Target, a cupin domain-containing protein from Alphaproteobacteria: MTDTDSALDLNRFHLHLDDGPRIRPVSVASKAGDRPAEGRTLAVFSAERPEDLHPEYWEMHPGGDELLIACSGRLELDIEDAGGIRTVELTPRTGQVVPSELWHRLRLLEPAVLMALTHRSGTQRRKDSGA

Starting design, a 77-residue minibinder: NNENEVDYPPEEVEARLAFVEAGIDELARLEEASPNADEVRRENPDFRYELADTLLEIPGQIPPDVAQARSDFLFIP

Predicted structure:
């Protein structure tokens, strides 16, 4: 009974990368307990419709940079910095680093699969109407 | 008319947190039971948004680690 006997279903699990060498699955349905407090999370998720990416909400990760990779589809990533909001288009096999502490959000242009590597410690979220 | 964050009385903070927790319990149960948890999360966007909005009404009135754990469940990225 080991987690490595077959490929892991990333529709049901995220991967947690602790500060050491280990990578462990964490159920997407887990609320607490199985979600480590520190380290980074690697998630693969899909979006079919614009609302699947929660475009009315912005996120900010003060604990570290986030890496967003488009595996398929097309998306826009809005990043708020000192000069205002800039937008990066993500197409298959492209990625964008979102620097720590910068507010950002995703918007769907075509149904997509994304990969996100996130340092979730201290993450904040806000709602922004009309975005 | 400037909108400021409103501090709720403790019992209203508790009620809001209980609502969010019960909603998260239900979503987690459905996702655990489904062969495609990602699809379950996408089927109820309005409910997830309601929970998220409720949680965002009480920032700073609950412990930061509690707020983060609930928020991390409700938002996919």
């Amino acid at each position: 009974m080991t987690d490595t006997d077959s490929a892991l279903d990333l529709n049901r699990f995220h991967l947690h990368l602790d500060d050491g060498p280990r990578i462990r699955p964490v159920s997407v349905a887990s609320k607490a307990g199985d979600r480590p407090a520190e380290g980074r999370t690697l998630a693969v998720f899909s979006a079919e419709r614009p609302e699947d990416l929660h475009p009315e909400y912005w996120e900010m990760h003060p604990g570290g940079d986030e890496l967003l990779i488009a595996c398929s589809g097309r998306l826009e990533l809005d990043i708020e910095d000192a000069g205002g909001i800039r937008t990066v288009e993500l197409t298959p096999r492209t990625g964008q680093v979102v620097p720590s502490e910068l507010w950002h959000r995703l918007r769907l242009l075509e149904p997509a699969v994304l990969m996100a590597l996130t340092h979730r410690s201290g993450t904040q979220r806000r709602k922004d109407s009309g975005a | 008319n400037n909108e400021n964050e409103v501090d709720y009385p403790p019992e209203e903070v508790e009620a809001r947190l209980a609502f969010v927790e019960a909603g998260i319990d239900e979503l987690a149960r459905l996702e655990e039971a489904s062969p495609n948890a990602d699809e379950v999360r996408r089927e109820n966007p309005d409910f997830r948004y309601e929970l998220a909005d409720t949680l965002l009404e009480i920032p700073g009135q609950i412990p930061p680690d509690v707020a983060q754990a609930r928020s991390d469940f409700l938002f996919i990225p």

The site on the target is made largely of loops and strands. It combines the aromatic side chains of Phe45, His54 and Tyr57 with many basic ones, including Arg12, Lys31, Arg35, Arg120, Arg125 and Lys127, and an acidic stretch around Glu51. All structures and changes in binding described here are computed predictions, with none measured in the lab. Each design is made from, and compared with, the best one so far, called the reference.

The first design mutates Ala28 to Gln in the binder's first helix, where the alanine rests against target Lys31. The mutation is predicted to be tolerated, and the starting design remains the reference. The glutamine still touches Lys31 and adds a hydrogen bond to the backbone of target Ala29. Meanwhile, binder Ile24 leaves Lys31 and binder Asp38 loses a hydrogen bond to target Ser46, so gains and losses may cancel.

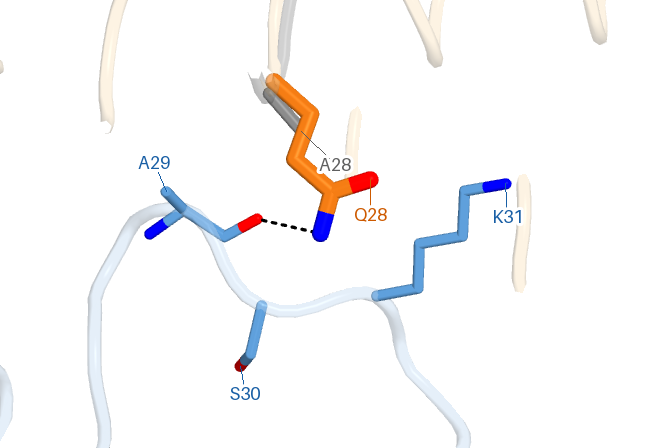
Ala28 to Gln beside target Ala29, Ser30 and Lys31, with the old side chain in gray, the new one in orange and target residues in blue. Throughout, dashed lines are the polar contacts of just the one model drawn; the text follows the consensus of the predictions, so the two can differ.

The next design combines Glu3 to Pro near the binder's N terminus with Ile76 to Asp and Pro77 to Arg in its C-terminal tail. Glu3 has no lasting contact with the target, while both tail residues lie against target Phe45. This design is expected to be a stronger binder and becomes the reference. Asp76 touches target His14 and forms salt bridges with Arg35, Arg120 and Arg125, and binder Arg77 keeps the contact with Phe45. Pro3 finds no steady partner here, but its neighbor Asn4 gains a hydrogen bond to the backbone of target Lys127. Placing a carboxylate among arginines is a plausible source of the gain, although the mutations are not tested separately.

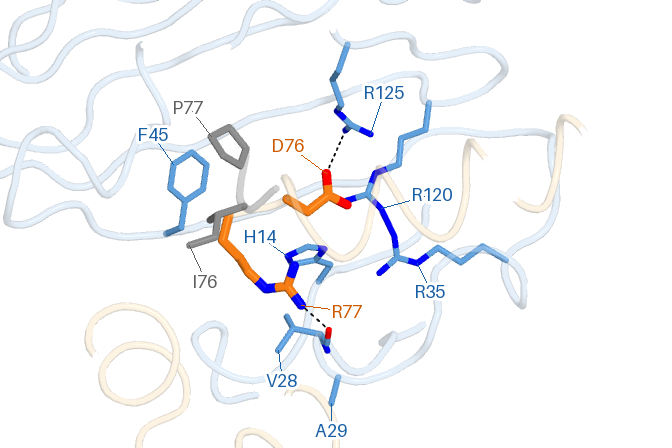
Ile76 to Asp and Pro77 to Arg, with the old binder laid onto the new pose, near target His14, Arg35, Phe45, Arg120 and Arg125.

In the binder's third helix, Gln68 to Pro is paired with Ala69 to Phe. Gln68 hydrogen bonds to the backbone of target Arg120 and Gly122, and Ala69 touches target Ala32. The pair is predicted to be severely damaging and is dropped. The binder can no longer be placed reliably on the target, so no new contacts can be read. Proline cannot supply glutamine's hydrogen bonds and tends to disrupt helices, while phenylalanine may be too large for the alanine's space. Either could be responsible.

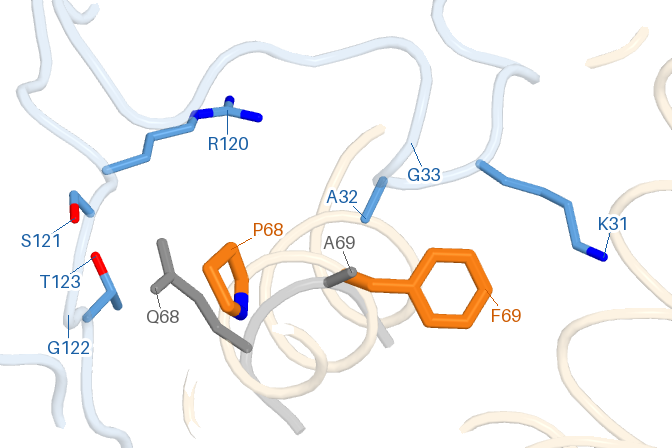
Gln68 to Pro and Ala69 to Phe, shown with the target stretches Lys31 to Gly33 and Arg120 to Thr123.

Phe75 to Trp alters the end of the same helix, where the phenyl ring sits against target Tyr57 and Arg125. The result is a far poorer predicted binder, and Phe75 stays. Tryptophan touches both of those residues and target His54 as well, but binder Ser71 loses its backbone hydrogen bond to Arg125 and binder Leu56 parts from target Arg126. The larger ring probably fits only by displacing its surroundings.

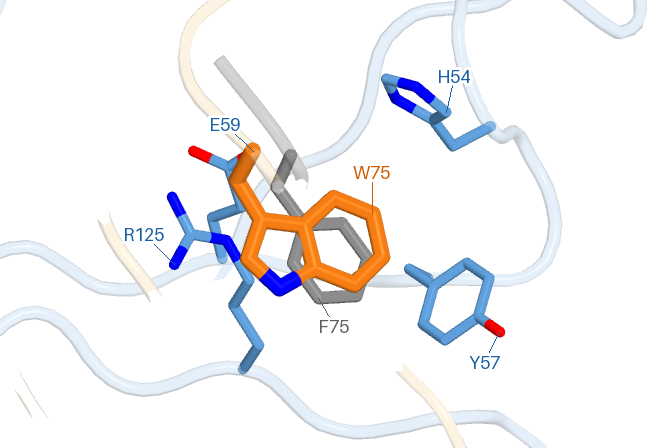
Phe75 to Trp among target His54, Tyr57, Glu59 and Arg125.

Glu31 to Leu in the first helix comes together with Ala37 to Pro in the second. Glu31 only grazes target Val28 and Ala29, and Ala37 hardly reaches target Asn11. These mutations are predicted to boost binding, and both enter the reference. Leu31 settles against Val28 and Ala29, Pro37 meets target Arg12, and binder Ala28 contacts target Lys31, though binder Asp76 gives up its salt bridge to target Arg125. Leucine likely suits this small nonpolar patch better than a charged side chain does, and proline is often comfortable at the start of a helix. Their separate contributions are unknown.

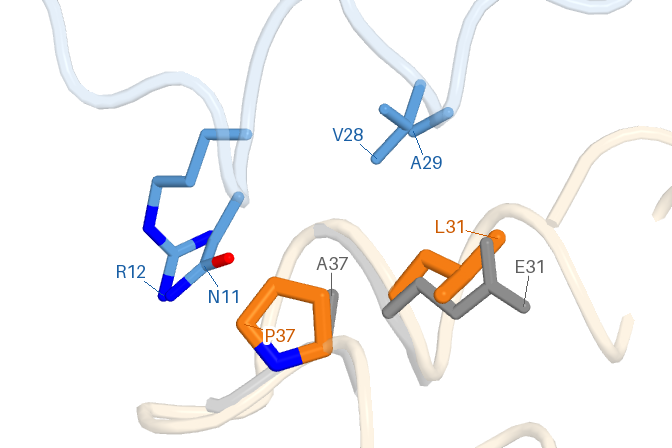
Glu31 to Leu and Ala37 to Pro with target Asn11, Arg12, Val28 and Ala29.

Another design carries Asp72 to Ser and Phe75 to Tyr, both in the third helix. Asp72 forms a salt bridge with target Arg125, and Phe75 leans on that arginine and on target Tyr57. The combination is expected to reduce affinity and is not kept. Tyr75 retains the ring's contacts, but Ser72 only brushes target Arg120 and Arg125, and binder Ser71 again loses its backbone hydrogen bond. Removing a negative charge beside these arginines is a likely cost, though the tyrosine hydroxyl may also matter.

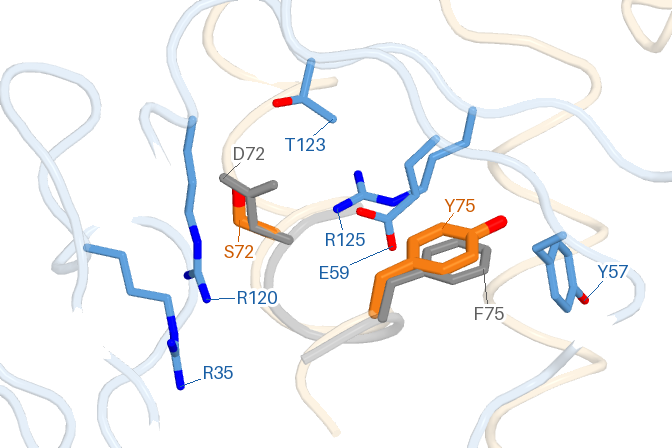
Asp72 to Ser and Phe75 to Tyr near target Arg35, Tyr57, Glu59, Arg120 and Arg125.

Asp72 to Gly is then combined with Arg48 to Val in the second helix. In the reference, Asp72 pairs with target Arg125 and Arg48 hydrogen bonds to target His54. This is expected to be a weaker binder, so the reference stands. Val48 makes no sustained contact, and Gly72 has only marginal contact with target Arg35 and Arg125. Binder Asp76 regains its salt bridge to Arg125 but also comes close to the like charge of target Glu59. The lost polar interactions could explain the result, as could the lower helix propensity of both new residues.

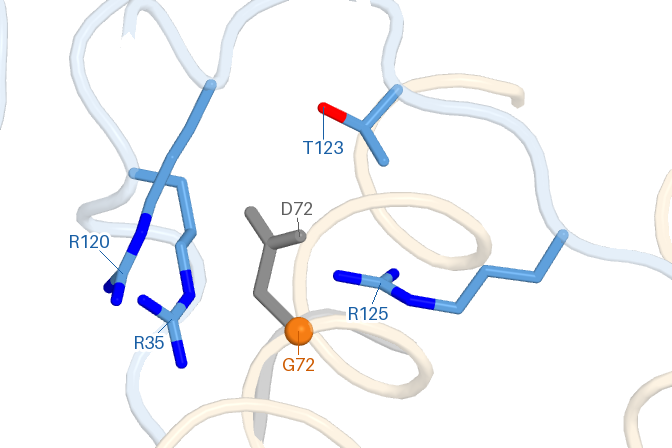
Asp72 to Gly with target Arg35, Arg120, Thr123 and Arg125.

Asp72 to Glu follows, alongside Glu32 to Gln in the first helix. Asp72 has its salt bridge to target Arg125, whereas Glu32 merely skims target Arg12, Ser27 and Ala29. Predicted binding is about the same, and neither mutation is carried forward. Gln32 remains peripheral, and Glu72 bridges to both Arg120 and Arg125 of the target. Set beside the serine and glycine designs, this suggests that negative charge at position 72 matters more than side-chain length, although each of these designs includes a second mutation.

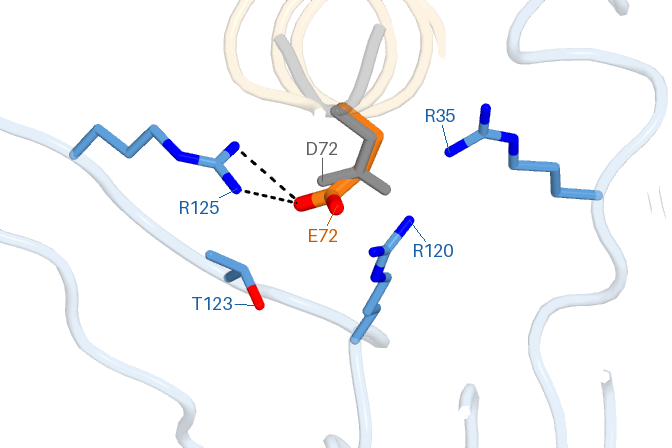
Asp72 to Glu with target Arg35, Arg120, Thr123 and Arg125.

Arg42 to His and Tyr49 to Ala both fall in the second helix. Arg42 lies along target Glu48 and Asp52 and makes a backbone hydrogen bond to target Arg49. Binder Tyr49 touches target His54 and Tyr57 and hydrogen bonds to the backbone of Glu51. The pair is predicted to be tolerated, leaving the reference unchanged. His42 preserves the backbone bond and the Asp52 contact, while Ala49 scarcely reaches Tyr57. The contacts do not explain why removing such a well-connected tyrosine costs so little.

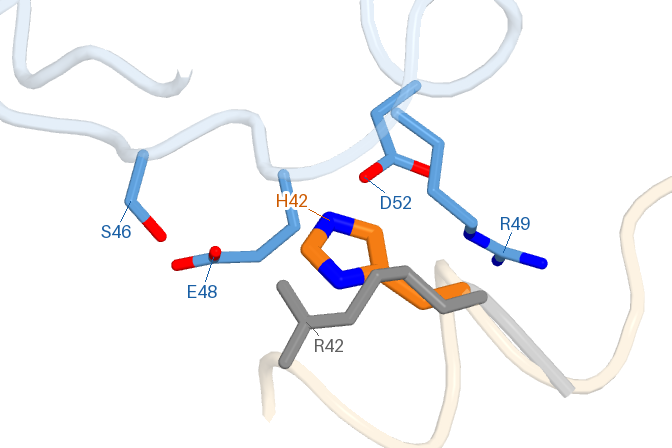
Arg42 to His beside target Ser46, Glu48, Arg49 and Asp52.

Arg77 to Lys changes the binder's C-terminal residue, which rests on target Phe45. Affinity is expected to stay about level, and the reference keeps arginine. Lysine touches target Phe45 and Leu53 and forms a salt bridge with Glu59. Both side chains offer a nonpolar stem with a positive tip, which may make them interchangeable here.

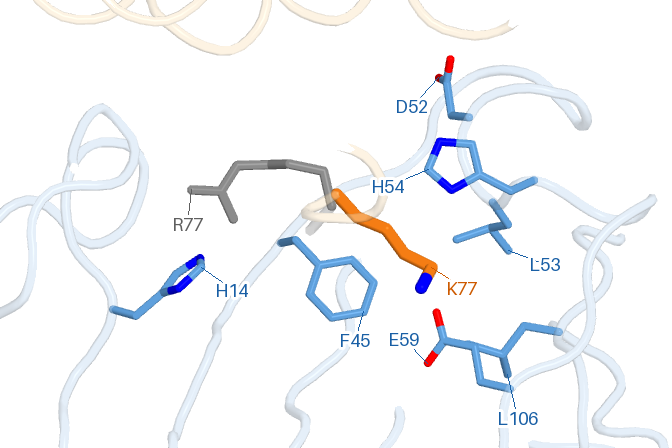
Arg77 to Lys among target residues including Phe45, Leu53, His54 and Glu59.

Pro3 to Asp in the N-terminal loop is tested with Arg48 to Lys in the second helix. In the current reference, Pro3 lies against target Arg126 and Arg48 hydrogen bonds to target His54. The mutations are predicted to diminish binding and are set aside. Lys48 still bonds to His54, but Asp3 has no stable partner, binder Asn4 loses its hold on target Lys127, and binder Ile24 leaves target Lys31. Release of the N-terminal loop seems the likelier cause, though an effect of the lysine cannot be excluded.

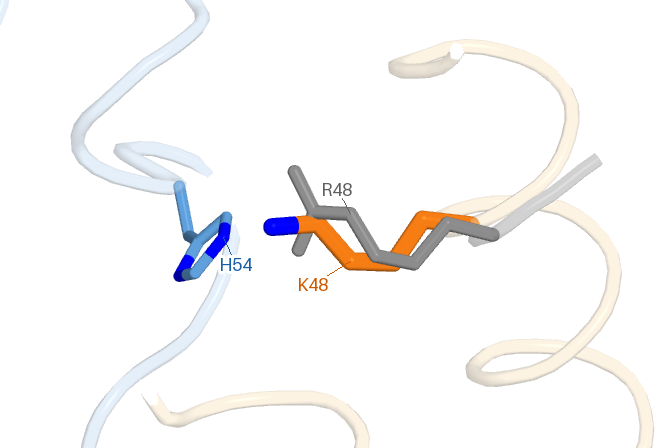
Arg48 to Lys next to target His54.

The following design has Ile24 to Leu and Glu32 to Leu in the first helix, plus Arg70 to Pro in the third. Ile24 contacts target Lys31, Glu32 lightly touches target Arg12, Ser27 and Ala29, and Arg70 just reaches target Ala32. It is expected to be a much weaker binder and is discarded. Leu32 rests on Ala29, but Leu24 makes little contact with Lys31 and Pro70 has no steady partner. Binder Gln68 loses its hydrogen bond to target Arg120, and binder Asp76 its salt bridge to target Arg35. These losses on either side of position 70 suggest that proline distorts the third helix, although its effect is not isolated.

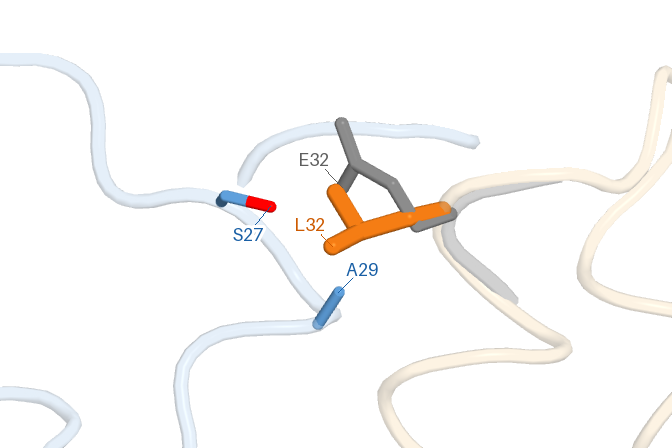
Glu32 to Leu near target Ser27 and Ala29.

Asp53 to Trp replaces a second-helix residue that hydrogen bonds to target Tyr57 and forms a salt bridge with target Lys127. The mutation is expected to reduce affinity sharply, so Asp53 is retained. Tryptophan lies against Lys127 but makes neither polar interaction, and binder Tyr49 loses its bond to the backbone of target Glu51. This spot appears to favor a compact, charged hydrogen-bond acceptor, for which extra nonpolar surface is no substitute.

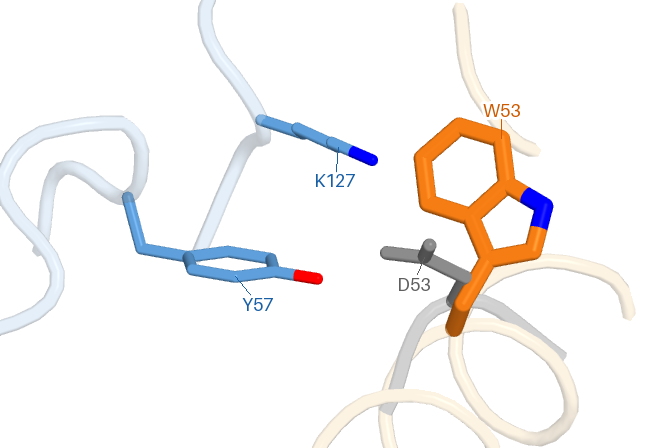
Asp53 to Trp with target Tyr57 and Lys127.

Pro45 to Ile sits earlier in that helix, where the proline has no persistent contact with the target. The mutation is predicted to be advantageous and joins the reference. Ile45 reaches target Glu51, and binder Tyr49 gains a hydrogen bond to the backbone of target His54. The added contact may help directly, and removing a proline from within the helix may let it sit better against the target.

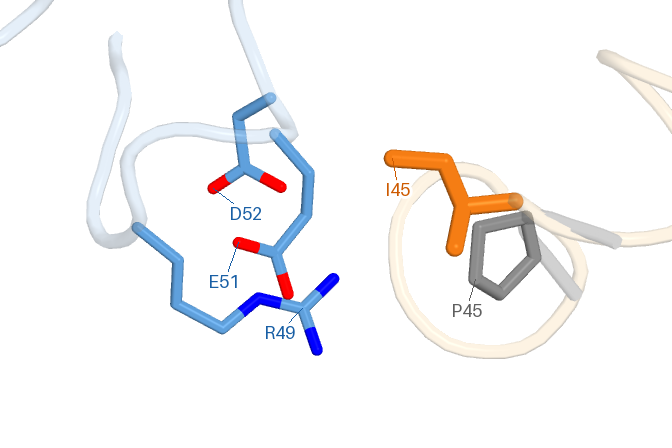
Pro45 to Ile beside target Arg49, Glu51 and Asp52.

Leu31 to Ile in the first helix is coupled with Ala52 to Gly in the second. Leu31 touches target Ala29 and makes a backbone hydrogen bond to target Arg12, while Ala52 only skirts target Tyr57. This design is a much poorer predicted binder and is not adopted. Ile31 keeps the leucine's contacts, Gly52 has no steady contact, and binder Pro3 and Asn4 detach from target Arg126 and Lys127. The local contacts do not account for so large a drop. Glycine and the beta-branched isoleucine may each make their helix less stable.

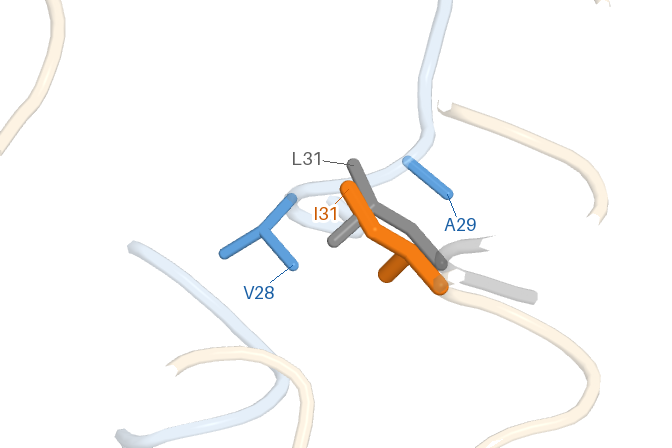
Leu31 to Ile with target Val28 and Ala29.

Asp46 to Lys reverses a charge in the second helix, at a position with no regular target partner. It is predicted to be neutral for binding, and the reference keeps aspartate. Lysine does not engage the target either, which probably explains the indifference, although binder Arg77 loses a contact with target His54.

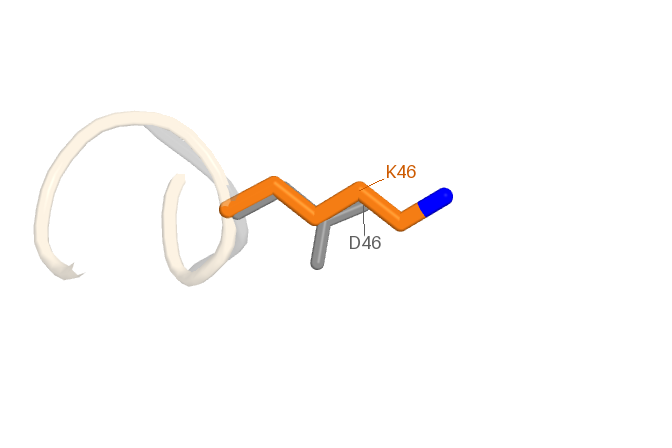
Asp46 to Lys, with no target residue close enough to be drawn.

The best design overall is the reference established by Pro45 to Ile. It also carries Glu3 to Pro, Glu31 to Leu, Ala37 to Pro, Ile76 to Asp and Pro77 to Arg. It is a far better predicted binder than the starting design, and its interface is modelled with confidence.

Final sequence: NNPNEVDYPPEEVEARLAFVEAGIDELARLLEASPNPDEVRRENIDFRYELADTLLEIPGQIPPDVAQARSDFLFDR

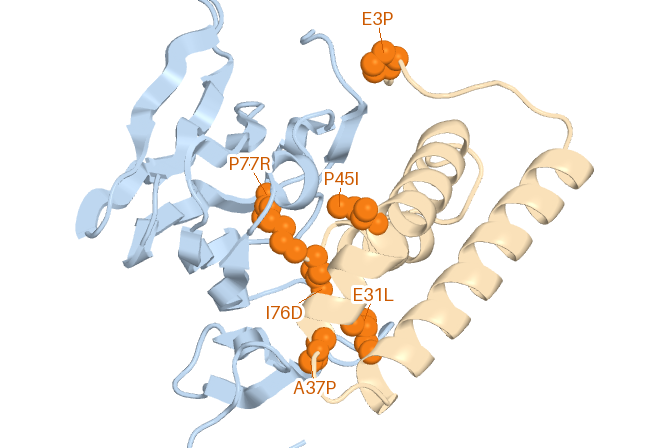
The final complex, with the target in pale blue, the binder in pale orange and side chains that differ from the start as orange spheres.

The predictions favor a binder that meets this target's basic residues with carboxylates. The clearest case is Asp53, facing target Tyr57 and Lys127. Designs with several mutations also support Asp or Glu at 72 for target Arg125, and Asp at 76 for target Arg35 and Arg120. Around these charges, the favored packing residues are Phe75 against target Tyr57 and Arg125, and Ile45 against target Glu51. Leu31, Pro37 and Pro3, each introduced with other mutations, cover target Ala29, Arg12 and Arg126 respectively. Binder Gln68 is worth keeping for its hydrogen bonds to the target backbone, and position 77 accepts Arg or Lys over target Phe45. Binder positions 28, 42, 46 and 49 show some freedom, as does 32 for glutamine.

The predictions disfavor tryptophan at 53 or 75. With less certainty about the individual cause, they also disfavor an uncharged residue at 72, aspartate at 3, glycine within the contacting helices, and proline at 68 or 70. Proline appears to suit the N-terminal loop and the start of the second helix better than the interior of a helix.